Side-chain swaps in a minibinder against a bacterial M48 family peptidase

The target was a bacterial peptidase of the M48 family, and the sequence used may represent a single domain of the protein.

Target sequence: MPQREKADGHSLAVAFVSRFIREPALRERISAVLAGLPAEVRQDIVNDDRFRMAVFDVRDAANSYLHFAPPGVGKSGSRMIAWKSSLSTAPLEFANYVIAHEFAHAYLRNRGRTAAEDPEDAADALAQEWGYDKPESARRFTWWRRS

The site on the target comprised strand residues R52, M53, A54, V55, M80 and A82, with R19, F20 and R22 to one side. Around the strands lay loop residues, including D49, R50, F56, L66, F68, the stretch from A69 to V73, and S78. The surface thus mixed nonpolar side chains with several arginines.

The binder was a helical protein of 94 residues that faced the site mainly with helices 2 and 3.

Starting binder sequence: MSDKELSEDIKRELLEIIKELAKVARNDNDRDFLIEAYRQLKSRGAGEFSRDELFGYAISLYVIVQHYKRENPDKAKEFDRILDLLKKLFKKLR

Here is the predicted structure of the unmutated complex.
């Protein structure tokens, strides 16, 4: 038997995303972003039985790249992300930002960090901390404008 | 149909889909989500929900059903029926 290889962050990300996303280009993009996140963030997502994703294409919904569950399911944070298949063909830096931004939402909500700050600004700040700057073309694609 | 009438129709359909999913929920997390979603939808009038909030409930149910279908190919017809209901609902939510 070859020496037992420990799963690296990439292997864990691919295994997790492959449970939900069949289309190879989209799966690869989502897995690459998840693999590049800090290990604590990736493990918080991957080890959460509530966390799921799916491809969802809303007919005639222009410029929408993702959707996710509303808050308010007990004390739990966001559990689900729905991805538009168009992320597989969007400009790569835009797609990477969108994916990181939504993982930032999920991470912050999983840990109960819905501080008084604007949730979109918090997600942007965290994605930027991970190395994913908001491109000019990505202004405000979130469903999270709560007043 | 007015926006208020449409919201009431969408809320009613969401409640029915939640009841269908509750029959097949296999874990505590999904059961807790379905119970809480049902309570939230029942406790507020349809006009108290934005279209984005209703869309979020529908998306959450969609993700759950897709996962169940993927994990239980033997029951694909049952889950496809629920997916069809959701797809019709998404057309109303556009």
């Amino acid at each position: 038997m070859p020496q037992r290889e420990k799963a690296d962050g990439h292997s864990l990300a691919v295994a997790f995303v492959s449970r939900f996303i069949r289309e190879p280009a989209l799966r690869e993009r989502i897995s690459a972003v998840l693999a590049g996140l800090p290990a604590e963030v990736r493990q918080d997502i991957v080890n959460d039985d509530r966390f799921r994703m799916a491809v969802f294409d809303v007919r005639d919904a222009a410029n929408s790249y993702l959707h996710f569950a509303p808050p308010g399911v007990g004390k739990s944070g966001s559990r689900m992300i729905a991805w538009k298949s168009s992320l597989s063909t969007a400009p790569l830096e835009f797609a990477n930002y969108v994916i990181a931004h939504e993982f930032a939402h999920a991470y912050l909500r999983n840990r109960g960090r819905t501080a008084a700050e604007d949730p979109e600004d918090a997600a942007d700040a965290l994605a930027q901390e991970w190395g994913y700057d908001k491109p000019e073309s990505a202004r405000r694609f979130t469903w999270w404008r709560r007043s | 149909m007015s926006d208020k009438e449409l919201s009431e129709d969408i809320k009613r359909e969401l409640l029915e889909i939640i009841k269908e999913l509750a029959k097949v929920a296999r874990n505590d997390n999904d059961r807790d989500f379905l119970i809480e979603a049902y309570r939230q939808l029942k406790s507020r009038g349809a006009g108290e929900f934005s279209r984005d909030e209703l869309f979020g409930y529908a998306i959450s149910l969609y993700v759950i059903v897709q996962h169940y279908k993927r994990e239980n190919p033997d029951k694909a017809k049952e889950f496809d029926r629920i997916l069809d209901l959701l797809k019709k609902l998404f057309k109303k939510l556009r």

All structures and binding outcomes described here were estimated by computation, and none was measured. Each mutant was compared with the parent, meaning the best design up to that point. Every swap was made in the binder.

Mutant 1. The swaps I59Y and Y62W, both in helix 3, greatly reduced predicted binding. In the parent, I59 lay against target F56, F68 and A82, while Y62 leaned on target F56 and hydrogen-bonded to the backbone of target V55. The mutant could not be placed reliably on the target, so its contacts were unknown. Both new side chains were bulkier, and tryptophan lacks the tyrosine hydroxyl. Crowding or loss of the backbone bond may therefore have been responsible, but the swaps were not separated. Neither was kept.

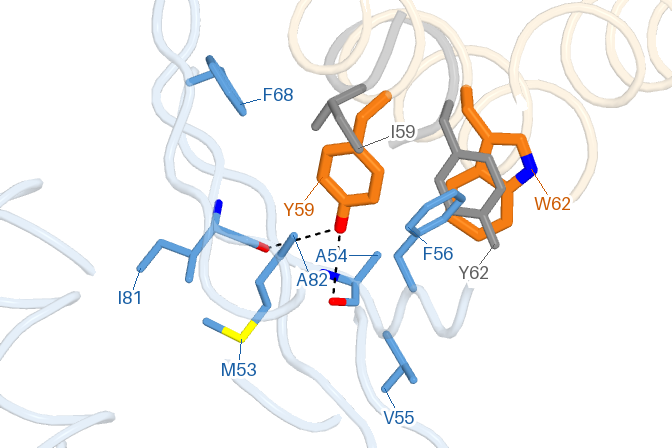
Swaps I59Y and Y62W near target V55, F56, F68 and A82, with old side chains in gray, new ones in orange and target residues in blue. Dashes in these pictures mark polar contacts in a single prediction; some don't hold up in repeat predictions, and the text doesn't count them.

Mutant 2. With F33I and E36K in helix 2, the design ranked far worse. Binder F33 and E36 had both rested against V73 in a target loop, and the mutant gave no dependable model of the complex. Isoleucine changed the shape presented to that loop, and lysine put a positive charge near an arginine-rich surface. Either could have been unfavorable, and the parent was retained.

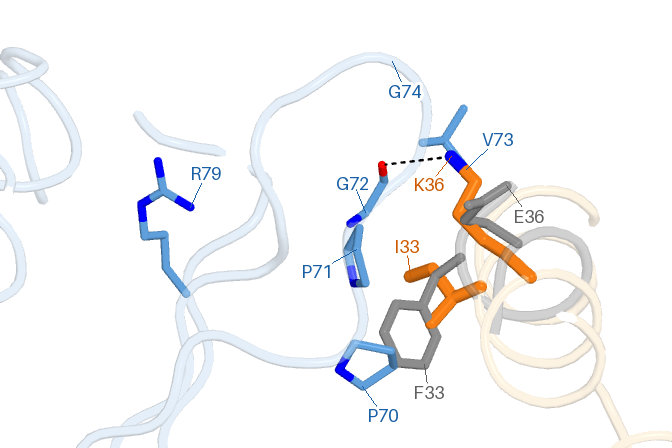
Swaps F33I and E36K beside target P70, P71, G72 and V73.

Mutant 3. The pair D30E and E71D came out far behind in the prediction. Binder D30, in helix 2, had formed a salt bridge with target R52, whereas binder E71, in helix 3, only grazed target R19. No trustworthy bound arrangement emerged. Both swaps preserved charge and altered length by one methylene group, which suggested that the placement of a carboxylate mattered. D30 was the likelier source of the loss, given its firmer contact, although this was not isolated. Both swaps were dropped.

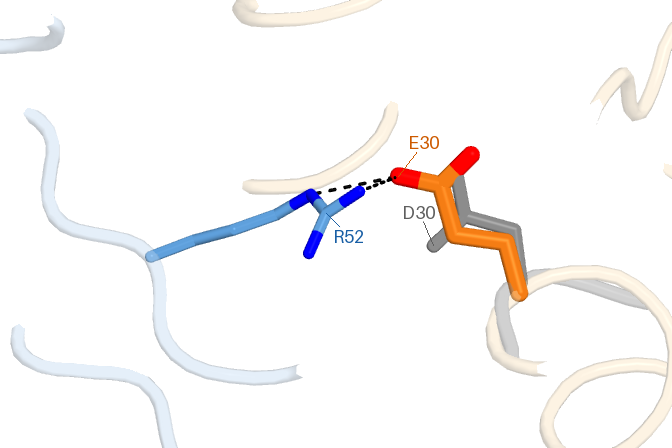
Swap D30E next to target R52.

Mutant 4. F33E on its own was predicted to bind much worse. The parent's aromatic ring had covered target V73, and with glutamate in its place the binding position became uncertain. Target R50 and R52 were nearby, but their presence did not guarantee a useful salt bridge. A plausible reading was that the long, flexible glutamate gave up the ring's packing without settling into a replacement contact. The parent stayed as it was.

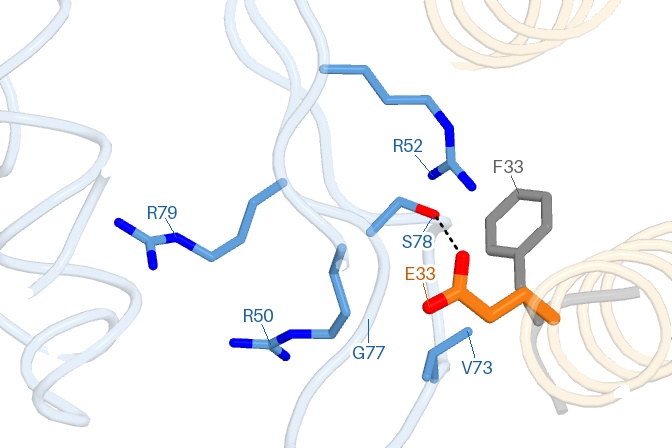
Swap F33E among target R50, R52, V73 and S78.

Mutant 5. Predicted binding fell sharply with I59D. The isoleucine had occupied a nonpolar patch formed by target F56, F68 and A82, and the mutant yielded no credible complex. Burying a carboxylate strips it of water, and these side chains offered no compensating charge. This single swap therefore suggested that binder position 59 needed a hydrophobic residue, and it was not carried forward.

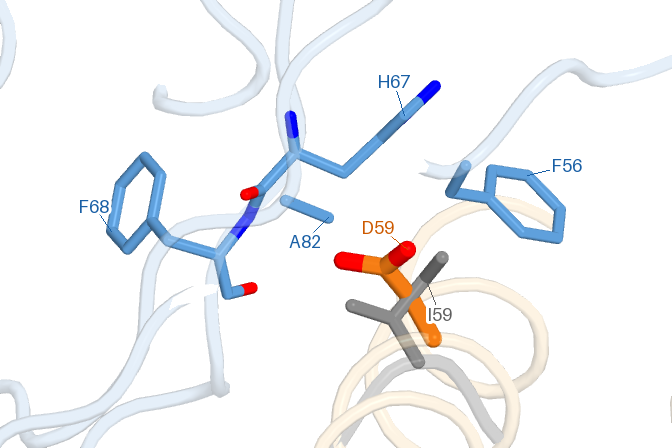
Swap I59D, with the mutant laid onto the parent's pose, near target F56, F68 and A82.

Mutant 6. R70L, in helix 3, improved predicted binding. The binder's arginine had touched target R19 and R22 and hydrogen-bonded to the R19 backbone, but it also held a positive charge close to that of R22. Leucine gave up the hydrogen bond and lay against target F20 and R22. Elsewhere, binder S60 gained contact with target M80. Relief of charge repulsion, together with nonpolar packing on the F20 ring, probably outweighed the lost bond. This mutant became the parent.

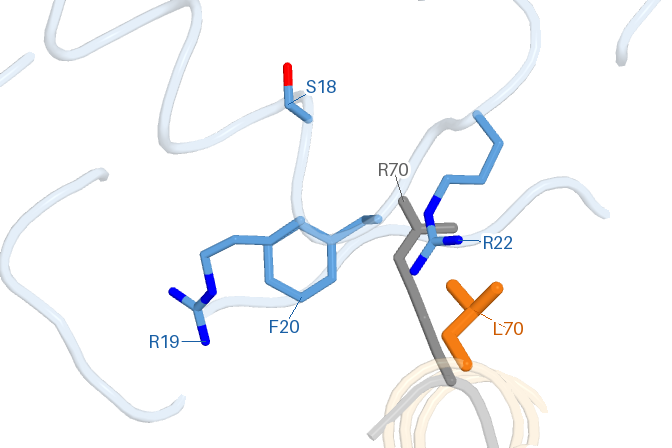
Swap R70L beside target R19, F20 and R22.

Mutant 7. Combining Y57R and I59P in helix 3 gave a design that ranked far worse. In the parent, Y57 lay on target P70 and V73, and I59 on target F56 and A82. The modelling did not settle on a bound position for the mutant. Proline lacks the backbone NH needed within a helix and may have distorted this one, while arginine replaced a ring with a charge against a nonpolar loop. Their separate effects were unknown, and both were discarded.

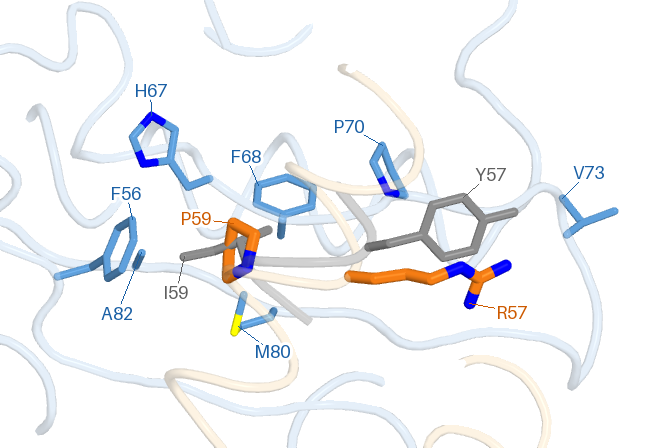
Swaps I59P and Y57R near target F56, P70, V73 and A82.

Mutant 8. I64V in helix 3, together with F90Q in helix 4, strongly reduced predicted binding. Valine still touched target M80, as isoleucine had. Binder F90 had contacted target F56 and V58, but glutamine reached only F56. Binder Y62 also lost its hydrogen bond to the target V55 backbone, although binder Q40 gained contact with target G72. Smaller or more polar side chains may have loosened the fit along the target strands, but the loss could not be assigned to one swap. The parent was retained.

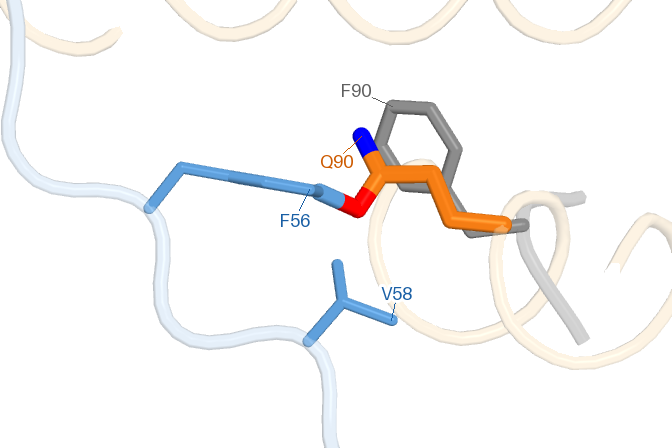
Swap F90Q next to target F56 and V58.

Mutant 9. The design carrying I64L and F90M was predicted to bind worse. Leucine lay against target R52 instead of M80, and methionine touched target F56 but not V58. Binder Q66 gained a hydrogen bond to the target V55 backbone, while binder Y62 lost its own and binder S60 left target M80. Both new residues were hydrophobic, so the result suggested that shape also mattered at one or both positions. Neither swap was adopted.

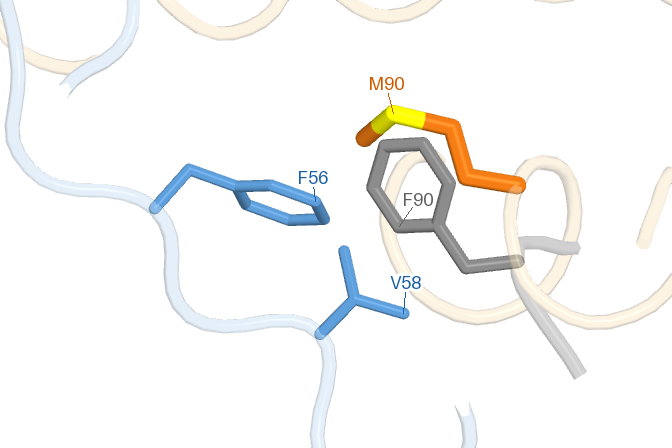
Swap F90M next to target F56 and V58.

Mutant 10. L93I left predicted binding essentially unchanged. This position near the end of helix 4 made no persistent contact with the target as either leucine or isoleucine. A conservative exchange outside the interface had little to alter, and the parent kept L93.

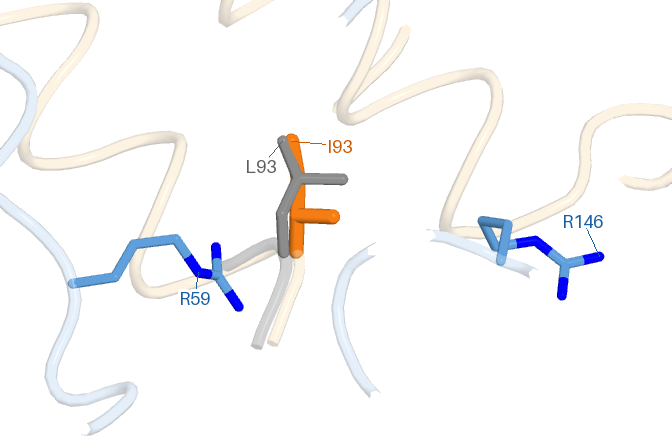
Swap L93I, with target R59 and R146 in view.

Mutant 11. F33D in helix 2 and I59L in helix 3 together came out ahead in the prediction. Binder F33 had lain on target V73 and M80. Aspartate kept the V73 contact and added a salt bridge and packing with target R50, plus a hydrogen bond to target S78. Leucine retained the contacts of I59 with target F56 and A82 and also reached target L66. The binder shifted on the target, so that its N27 hydrogen-bonded to target D49, its E36 moved from target V73 to G72, and its Q40 left V73. The shift also brought binder R26 near the like charge of target R19. The new polar contacts and wider nonpolar packing could each have helped, and neither swap could be credited alone. Both passed into the new parent.

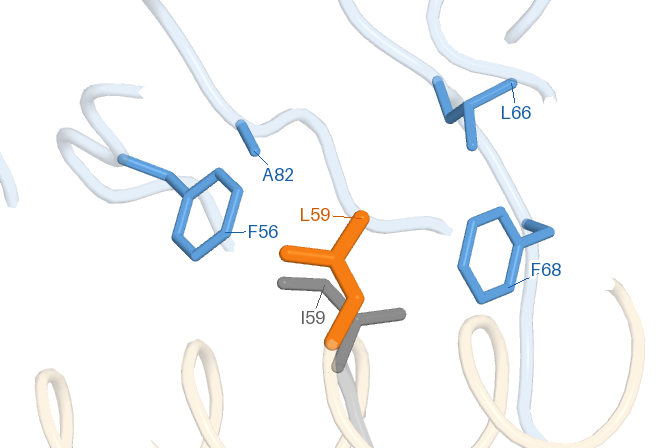
Swap I59L among target F56, L66, F68 and A82.

Mutant 12. R51N ranked about level with the parent. Neither arginine nor asparagine at this helix 3 position engaged the target consistently. Elsewhere, binder N29 gained a hydrogen bond to target R50 and binder E36 lost contact with target G72, with no clear net effect. The swap was not kept.

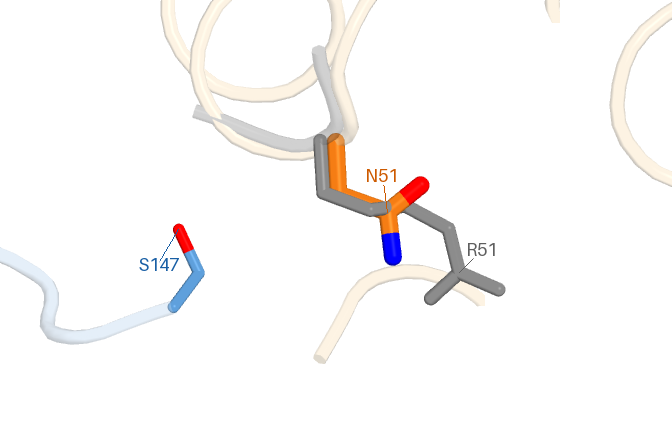
Swap R51N, with target S147 in view.

Mutant 13. With D30N, predicted binding was greatly reduced. The aspartate's salt bridge with target R52 disappeared, and asparagine only brushed that residue. Binder N27 lost its bond to target D49, binder S60 moved from target P70 to V73, and binder R26 no longer lay near target R19. Because asparagine is close to aspartate in size but neutral, the result pointed to the negative charge as an anchor for helix 2. The parent kept D30.

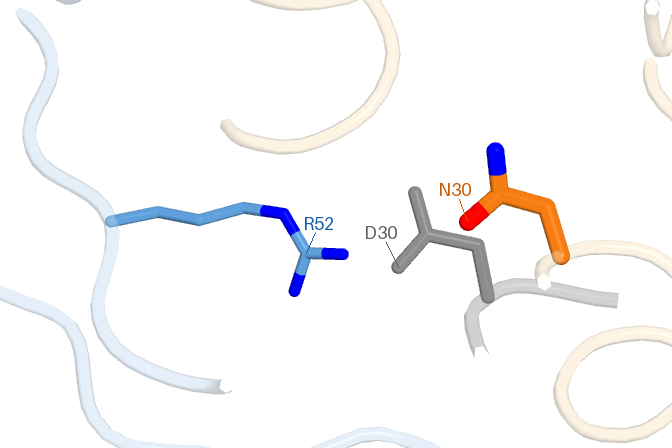
Swap D30N next to target R52.

Mutant 14. K92L made no appreciable difference to predicted binding. Neither the lysine nor the leucine at this helix 4 position held a contact with the target, so the added hydrophobic surface apparently had nothing to pair with. The parent was unchanged.

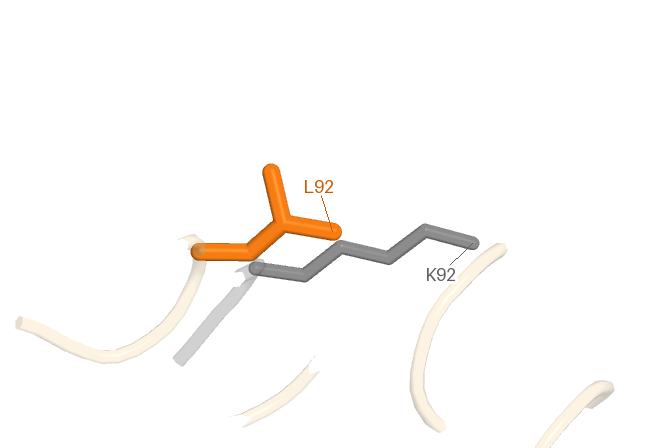
Swap K92L, with no target residue close enough to be drawn.

Mutant 15. D33E ranked worse than the parent. Aspartate had been salt-bridged to target R50, hydrogen-bonded to target S78 and in contact with target V73, whereas glutamate merely grazed V73. Binder Q40 also lost a hydrogen bond to the target G72 backbone, and binder S60 lost contact with target M80. Since the charge was the same, the extra methylene group probably put the carboxylate out of register with R50 and S78. This agreed with the poor prediction for glutamate in mutant 4, and D33 was retained.

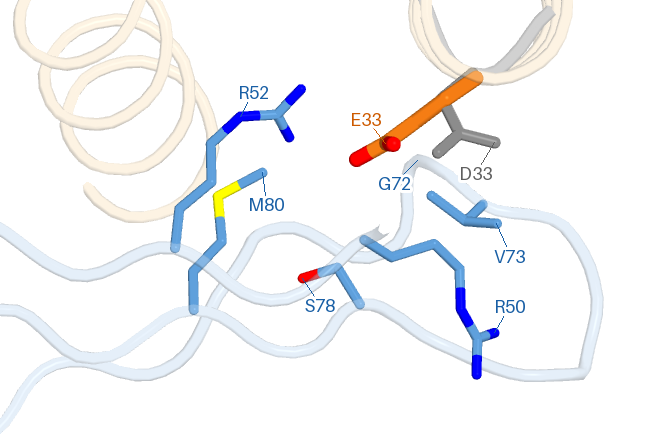
Swap D33E among target R50, R52, V73 and S78.

The best design overall was mutant 11, which carried F33D, I59L and R70L. It ranked far better than the starting binder, and its interface was predicted with confidence.

Final binder sequence: MSDKELSEDIKRELLEIIKELAKVARNDNDRDDLIEAYRQLKSRGAGEFSRDELFGYALSLYVIVQHYKLENPDKAKEFDRILDLLKKLFKKLR

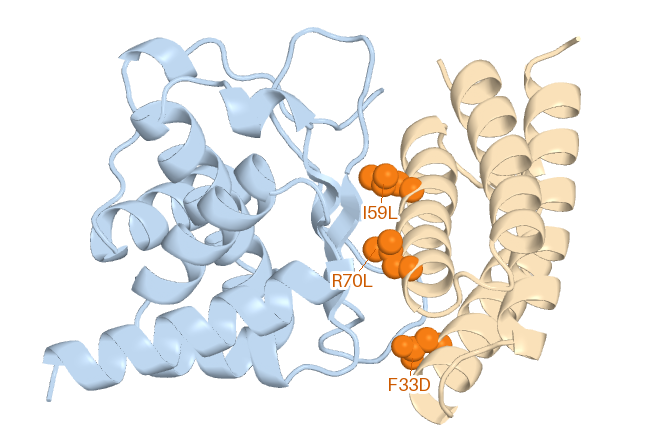
The whole final complex, with the target in pale blue, the binder in pale orange and the side chains that differ from the start as orange spheres.

The predictions favored a binder with a nonpolar face on helix 3 for the center of the site. At binder position 59, a branched aliphatic residue suited target F56 and A82. Binder V63 and I64 covered the strands around target M80, and binder F55, Y62 and F90 gathered around target F56, with Y62 also bonding to the V55 backbone. Binder H67 contacted target F20 and R52, and at position 70 leucine was preferred to arginine beside target F20 and R22. The support for keeping Y62, I64 and F90 came from paired swaps, and that for F55, V63 and H67 from modelled contacts alone.

On helix 2, the predictions favored short acidic side chains, with D30 facing target R52 and D33 facing target R50 and S78, the latter tested only alongside L59. They disfavored removing the charge at binder position 30, using glutamate at 33, burying aspartate at 59 and placing a positive charge beside target R22. Tyrosine and proline at 59 also fared poorly, though only in paired swaps. The swaps at binder positions 51, 92 and 93, which lacked lasting target contacts, offered no predicted gain.